Target, a DUF3299 domain-containing protein from Sphingomonadaceae: MRVAGWMMPLENSSRQSHFVLLAYPPGCPFHLHALPNQFIEVRTSQPIAVEERRAITLTGTLRLTGQDESGIFYRLVNARQIDS

Starting binder, a 73-residue minibinder: NSSSSSAEEARRMRLLEKIPRQMLRIFKEGGMSSKERRAFIRKAARAIPVLIEVMPDASDEEIRAFLEAILNQ

Computed backbone of the complex, before any changes:
Amino acid sequence: MRVAGWMMPLENSSRQSHFVLLAYPPGCPFHLHALPNQFIEVRTSQPIAVEERRAITLTGTLRLTGQDESGIFYRLVNARQIDS
Amino acid sequence: NSSSSSAEEARRMRLLEKIPRQMLRIFKEGGMSSKERRAFIRKAARAIPVLIEVMPDASDEEIRAFLEAILNQ
């Protein structure tokens, strides 16, 4: 799964392995409007640099976390940053 | 002939840029721990998508006020 959005760091370091992404709709042209903008809880396989000035693109495995428990419906695990 | 999809995307991009920046400013100004940041994001998660949809032209001040109201719930 590929997602793009804005990093919201949860840690106080220059590199993050756990953060929240405020995501654009998923990048499928036929399904651009299928999902609203979402917060995605992200866990990366390797720490990645904080990016506060531009959106980032990630790949990973998307999981549903359930609406009632967190207010954050999606988690991306084994995530890594890609530049596209 | 409408360019509304392009203009709508530009408005959405502006909000998507502003909201995380205002949240990060609040985190830093308040000296918020990782746990506190996660808790605030959890409170905001249901409301911020609504803000993006309903107020696509929200100013920095409106976004900040909205976020501070969530923080003080």
């Amino acid at each position: 799964m590929r997602v793009a959005g804005w990093m919201m760091p949860l840690e106080n370091s220059s590199r993050q392995s756990h953060f929240v992404l405020l995501a654009y709709p998923p990048g499928c042209p036929f399904h651009l409007h299928a999902l609203p903008n979402q917060f995605i809880e992200v866990r990366t396989s390797q720490p990645i640099a904080v990016e506060e000035r531009r959106a980032i693109t990630l790949t990973g495995t998307l999981r549903l976390t359930g609406q009632d428990e967190s207010g954050i419906f999606y988690r991306l695990v084994n995530a890594r940053q890609i530049d596209s | 002939n409408s360019s509304s999809s392009s203009a709508e995307e530009a408005r959405r991009m502006r909000l998507l840029e502003k909201i995380p920046r205002q949240m990060l400013r609040i985190f830093k100004e308040g000296g918020m721990s990782s746990k506190e940041r996660r808790a605030f994001i959890r409170k905001a998660a249901r409301a911020i998508p609504v803000l993006i949809e309903v107020m696509p032209d929200a100013s920095d001040e409106e976004i900040r006020a909205f976020l501070e109201a969530i923080l003080n719930q």

The site combined target strands, carrying the nonpolar W6, M8, V20, L22 and F39, with loops that included P9, L10, Y24 and G71. The target's acidic E41 and E52 also lay within reach. Binder helix 1 placed L16, E17 and P20 against W6, M23 against M8, and K28 in a salt bridge with E52. Binder helix 2 set I41, A45 and I48 on F39 and paired R38 with E41. All structures and binding changes here came from computation, and none was measured. Each variant was built on the best design so far, called the baseline, and compared with it.

The predicted effect of L24Y/R38N on binding was strongly unfavorable, and the baseline stayed. Binder L24 had rested on the target's P9 and E52, while R38 had formed its salt bridge with E41. The variant could not be placed reliably on the target. Tyrosine may have been too bulky, or asparagine too short and polar, but the pair did not separate these possibilities.

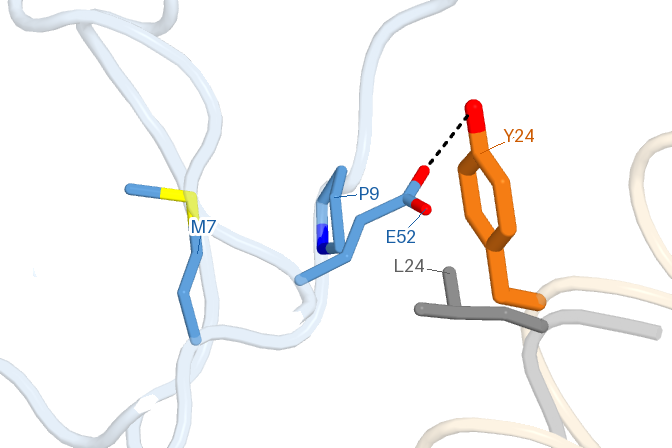
L24Y near the target's M7, P9 and E52, with the old side chain gray, the new one orange and target residues blue. The close-ups each come from a single predicted structure, whose polar contacts are dashed; a bond that most other predictions lack is treated as absent in the text.

Basically, R38M pushed predicted binding sharply upward, and it became the baseline. Methionine in helix 2 gave up the salt bridge and instead lay against the target's L10, V20 and E41. Binder S34 also lost its hydrogen bond to the target's L10 backbone. A flexible, nonpolar side chain probably suited this partly greasy patch better than arginine, whose charge is costly to pull out of water.

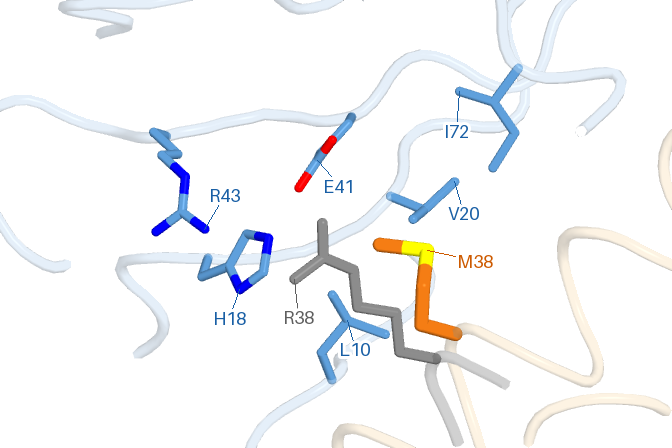
R38M among the target's L10, H18, V20, E41, R43 and I72.

With E17Y/R37M applied, modelled binding was greatly reduced, and both swaps were dropped. Tyrosine still touched the target's W6, as glutamate had. Methionine kept R37's contact with target L10, but could not reproduce its hydrogen bond to the P9 backbone. The binder shifted, gaining contacts with target L10 and F73 while its L16, P20 and L24 lost contacts. The missing hydrogen bond may have let it slip, though the tyrosine could also have been responsible.

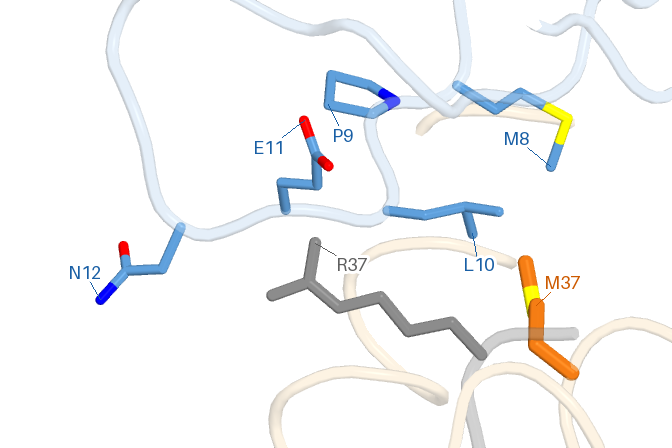
R37M beside the target's M8, P9, L10, E11 and N12.

Put simply, S2P/P20A was predicted to make the binder stick more tightly, and both swaps joined the baseline. Position 2, in the N-terminal loop, had no lasting target contact either way. P20 had touched the target's W6, M8 and L22, whereas alanine touched only W6. Meanwhile binder M23 reached target F39, and the S34 hydrogen bond returned. Proline lacks the amide hydrogen that a helix uses, so alanine may have let helix 1 settle, although its share of the gain was not isolated.

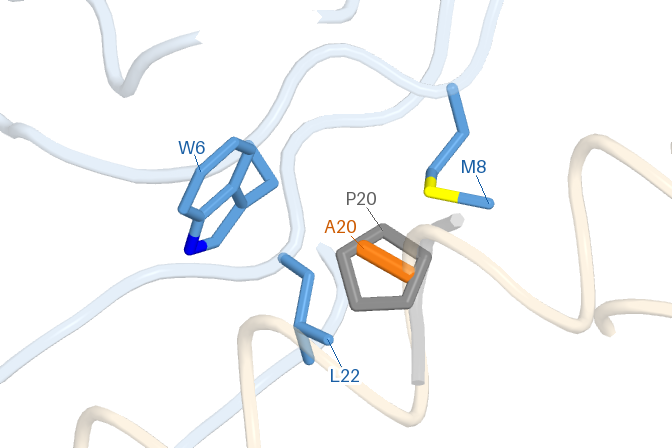
P20A next to the target's W6, M8 and L22.

With E53Q, the binder appeared in the model to bind about as tightly, so the baseline kept its glutamate. Neither side chain at this helix 2 position engaged the target consistently, which probably explained why the charge mattered little. Binder R46 lost its contacts with the target's E69 and S70 at no evident cost.

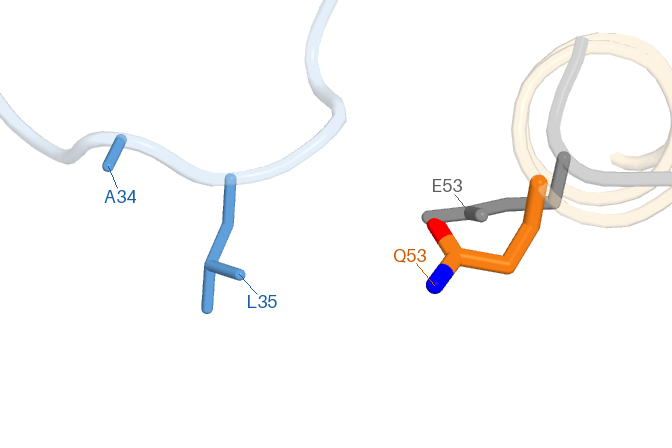
E53Q with the target's A34 and L35.

Under M32L/I48E, predicted binding was far worse, and the variant was discarded. Binder M32 sat in the loop between helices 1 and 2 without a regular target partner, while I48 had rested on the target's F39. No dependable complex emerged after the swaps. A negative charge against an aromatic face was the likelier cause, though an effect of leucine on the loop could not be excluded.

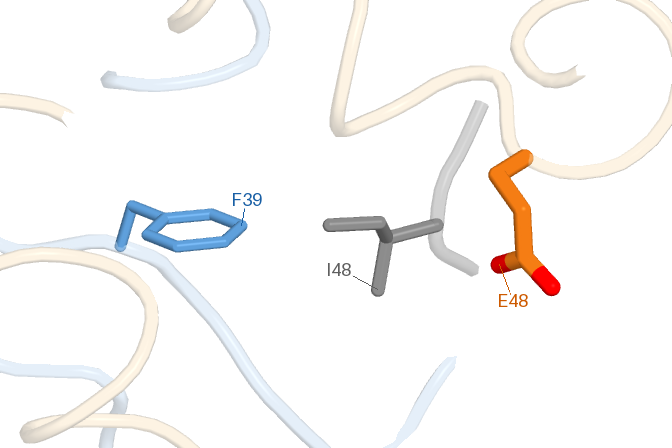
I48E beside the target's F39, with the variant laid onto the baseline's pose.

The computed effect of M38T/I41M on binding was essentially null, and the baseline was unchanged. Threonine only grazed the target's L10, giving up methionine's contacts with V20 and E41. One helical turn away, the new M41 kept isoleucine's hold on target V20 and F39 and extended to M8. Binder L16 gained a contact, while I19 and R46 each lost one. The longer residue at 41 may have offset the shorter one at 38, or much of the earlier gain at 38 may have come from removing arginine.

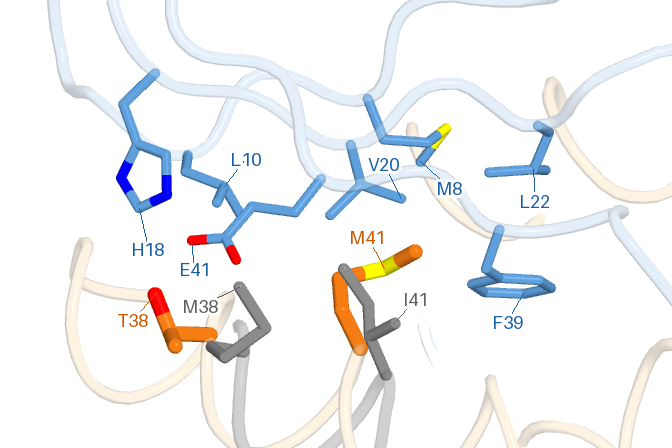
M38T/I41M among the target's M8, L10, H18, V20, L22, F39 and E41.

M32Q/R46K pushed modelled binding downward and was not kept. Glutamine in the binder's loop just brushed the target's N12. In helix 2, lysine retained arginine's contact with target S70 but not with E69, and elsewhere binder I19 came away from target L22. Both contacts had also vanished in a neutral variant, so they explained little. Losing methionine might instead have unsettled the loop.

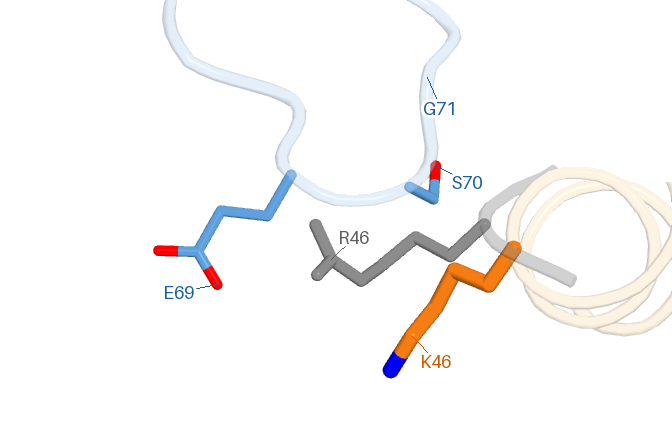
R46K near the target's E69, S70 and G71.

With A45S applied, binding was expected to be maintained, and the baseline stayed as it was. Serine preserved alanine's fit against the target's F39 and G71 and added a hydrogen bond to the G71 backbone. A hydroxyl has to shed water to form such a bond, which may have cancelled the benefit.

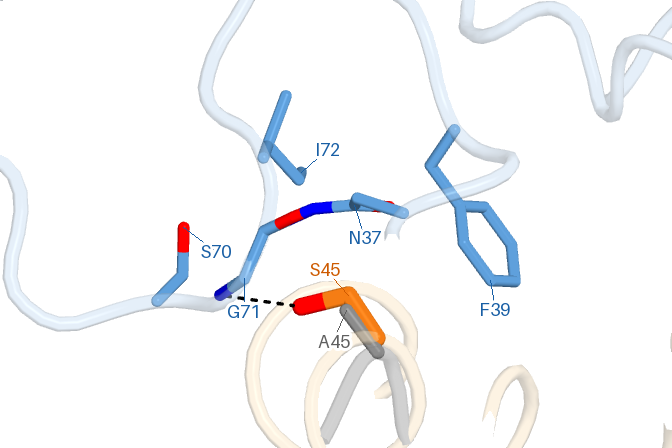
A45S among the target's N37, F39, S70, G71 and I72.

In short, L24Q/I41V left the binder sticking about as before in the prediction, and it was not adopted. Glutamine kept leucine's contacts with the target's M8 and E52, let go of P9 and hydrogen-bonded to the M7 backbone. Valine, though smaller than isoleucine, still reached target V20 and F39. Position 24 thus seemed able to accept a medium-sized polar residue that found a partner, and position 41 a shorter nonpolar one.

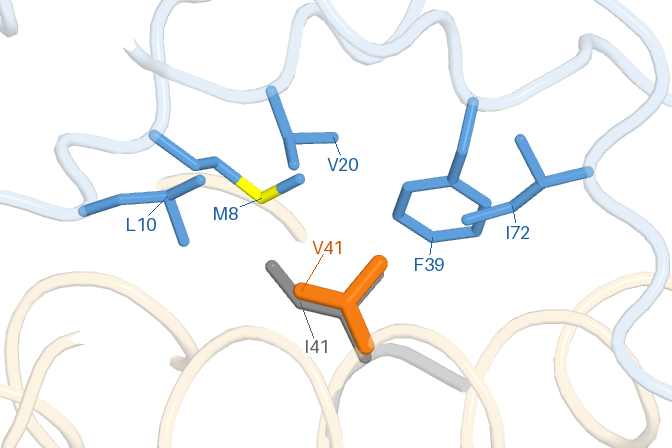
I41V with the target's M8, L10, V20, F39 and I72.

With E9Q/I48M, the binder appeared to bind the modelled target more tightly, and this became the baseline. Binder E9, in helix 1, had skimmed the target's P26, whereas glutamine made no persistent contact. Methionine lay on target F39 just as isoleucine had, and binder R46 lost touch with E69. The contacts did not account for the gain. Methionine may have fitted the aromatic ring more closely, or removing a negative charge may have helped.

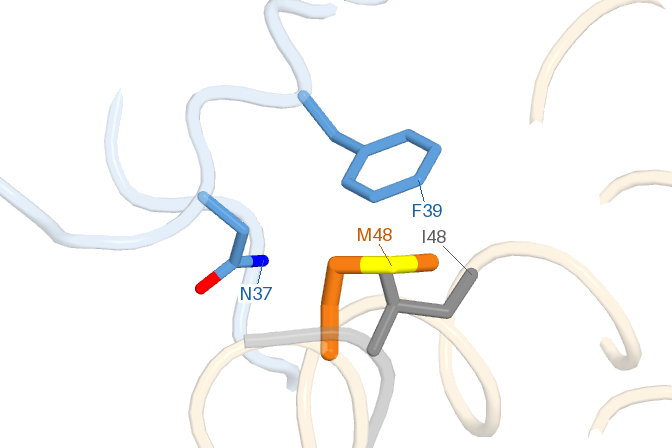
I48M beside the target's N37 and F39.

Under A44L/M48L, computed binding was worse, so neither swap was retained. Leucine at 44 turned a glancing contact with the target's F39 into a full one, and leucine at 48 also lay on that ring. Binder M23, however, lost its own contact with F39. Two branched side chains may have crowded the ring, or leucine may simply have fitted position 48 less well than methionine.

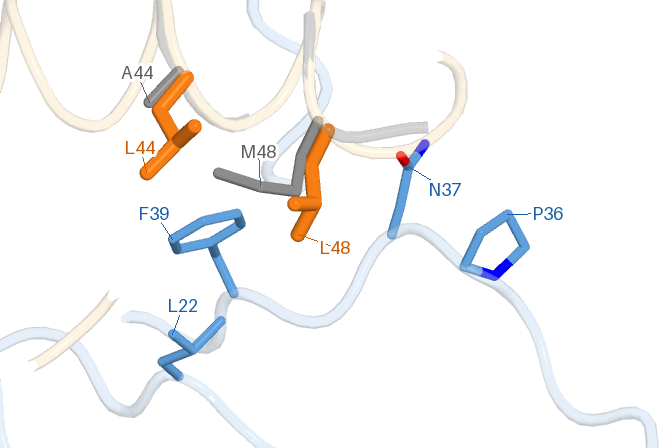
A44L/M48L near the target's L22, P36, N37 and F39.

The predicted effect of R12L/R21F on binding was negligible, leaving the baseline in place. In helix 1, leucine took over arginine's contact with the target's P25, and phenylalanine reached W6, which R21 had not steadily touched. Binder R42 also picked up target I72. These positions may have been too exposed for extra nonpolar surface to pay off.

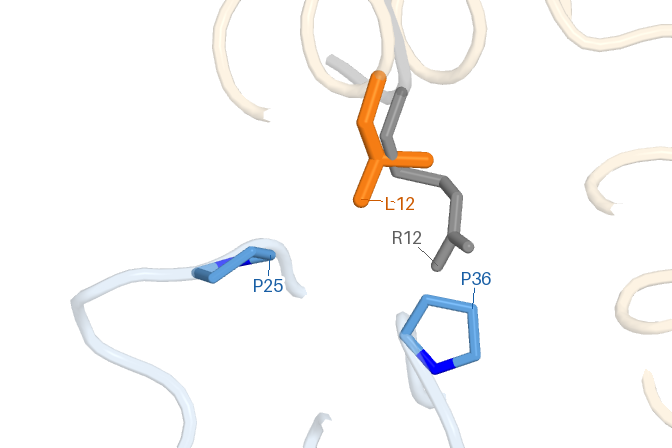
R12L with the target's P25 and P36.

Overall, M13K/S34A drove predicted binding steeply downward and was rejected. Lysine still lay on the target's Y24, as methionine had, but brought a charge with it. Alanine could not make serine's hydrogen bond to the target's L10 backbone and hardly reached that residue. The binder moved, parting its L24, R42 and A45 from target M8, S70 and G71, respectively. Since R38M had prospered without the S34 bond, the lysine was a plausible culprit, though it was not tested alone.

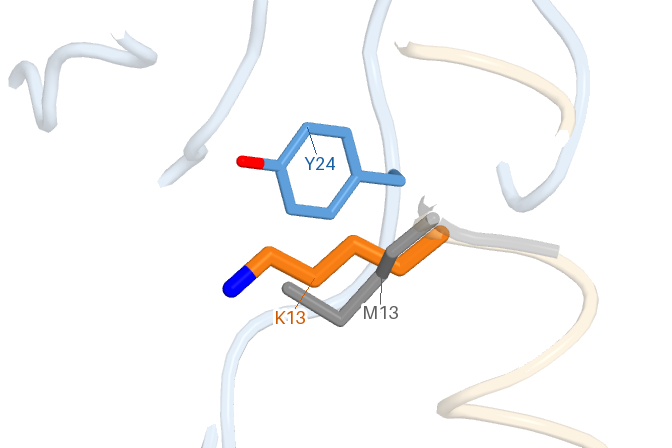
M13K against the target's Y24.

With S3P/S5T applied, binding was presumably maintained, going by the model, and the baseline did not change. Neither serine in the binder's N-terminal loop had held on to the target. Proline at 3 now touched the target's P25, while threonine at 5 stayed free. A contact from a probably mobile tail seemed to be worth little.

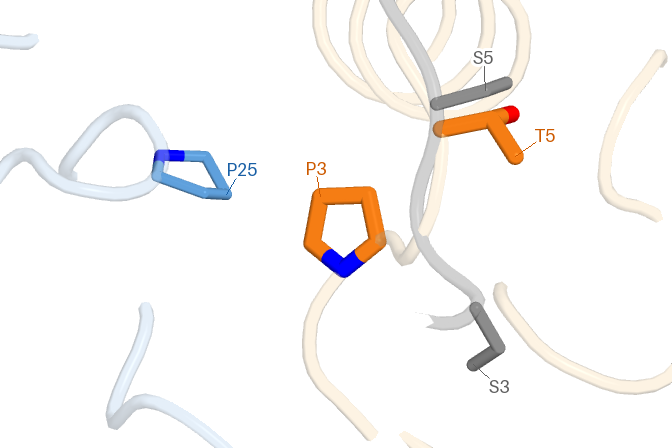
S3P/S5T near the target's P25, with the baseline binder laid onto the new pose.

Put simply, E17R/R46A was expected to make the binder stick far less tightly, and it was set aside. Binder E17 had lain on the target's W6 and R46 on S70, but the variant had no trustworthy bound arrangement. Reversing the charge at 17 may have disturbed helix 1, which already carried many basic residues, and alanine at 46 was probably too short to reach S70. Each position had now changed in two losing pairs, never alone.

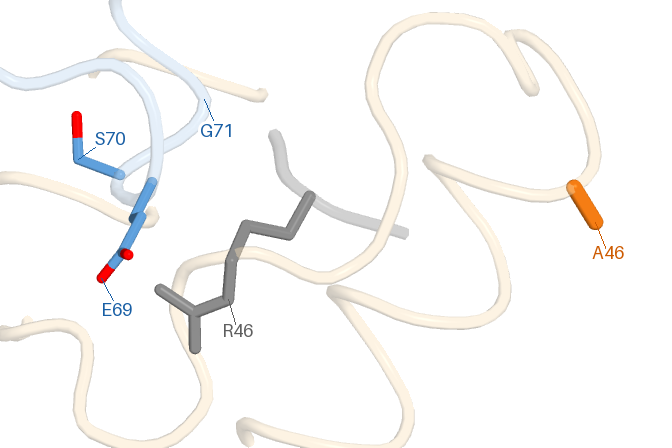
R46A near the target's E69, S70 and G71, with the variant laid onto the baseline's pose.

With I19E, the binder appeared to bind far less tightly in the prediction, and isoleucine stayed. This helix 1 residue had rested on the target's L22, and with glutamate the complex could no longer be modelled with confidence. An earlier variant had lost that contact harmlessly, so the trouble was probably a charge in nonpolar surroundings, whether at the interface or within the binder's own fold.

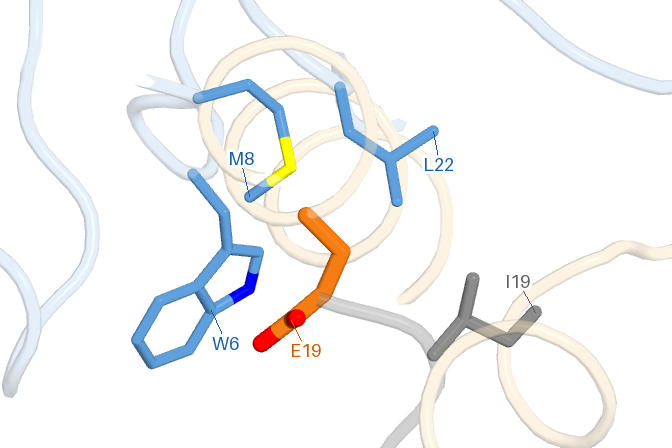
I19E beside the target's W6, M8 and L22, with the variant laid onto the baseline's pose.

Under S3P alone, computed binding was essentially unaffected, and the swap was not taken up. Like the serine it replaced, proline had no stable target contact this time. Its earlier touch on the target's P25 therefore looked incidental.

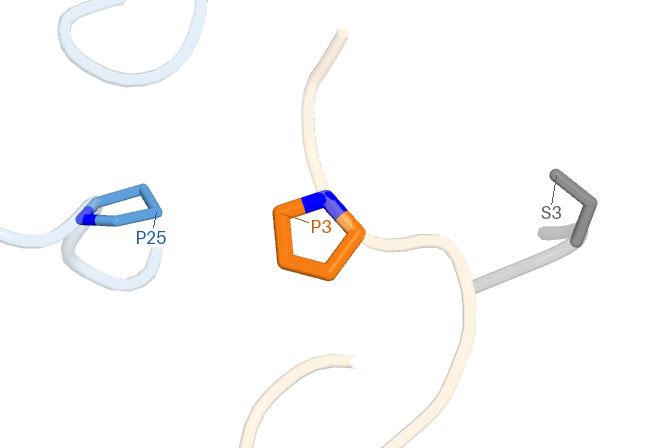
S3P with the target's P25, with the baseline binder laid onto the new pose.

The best design overall carried S2P/E9Q/P20A/R38M/I48M. It had a confidently modelled interface and was predicted to bind far better than the starting binder.

Final sequence: NPSSSSAEQARRMRLLEKIARQMLRIFKEGGMSSKERMAFIRKAARAMPVLIEVMPDASDEEIRAFLEAILNQ

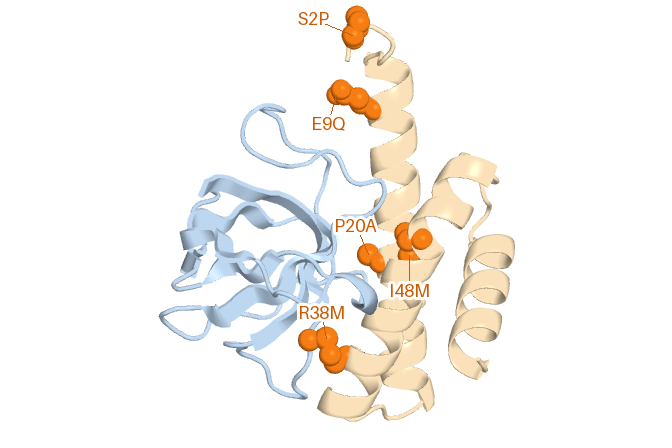
The whole final complex, with the target pale blue, the binder pale orange and the side chains that differ from the start shown as orange spheres.

The predictions favored a binder that covered the target's strands with well-fitting nonpolar side chains. The clearest gain came from methionine replacing arginine at binder position 38, against target L10, V20 and E41, even at the cost of a salt bridge. Around target F39, the preferred set was a nonpolar residue at 41, alanine at 44, a small residue at 45 and methionine at 48. In helix 1, it was M13 on target Y24, L16 and I19 on L22, alanine at 20 on W6, and M23 and L24 on M8. The best design also kept E17 on target W6, K28 paired with E52, R46 on S70, and S34 and R37 hydrogen-bonded to the backbone of L10 and P9, although none of these was tested singly.

The predictions argued against a charge at binder position 19 and, less certainly because the swaps came in pairs, against charges at 13 or 48, tyrosine at 24, extra bulk at 44 and replacing E17, M32, R37 or R46. Added contacts from the tail or exposed positions, and new hydrogen bonds at 24 and 45, brought no clear predicted benefit.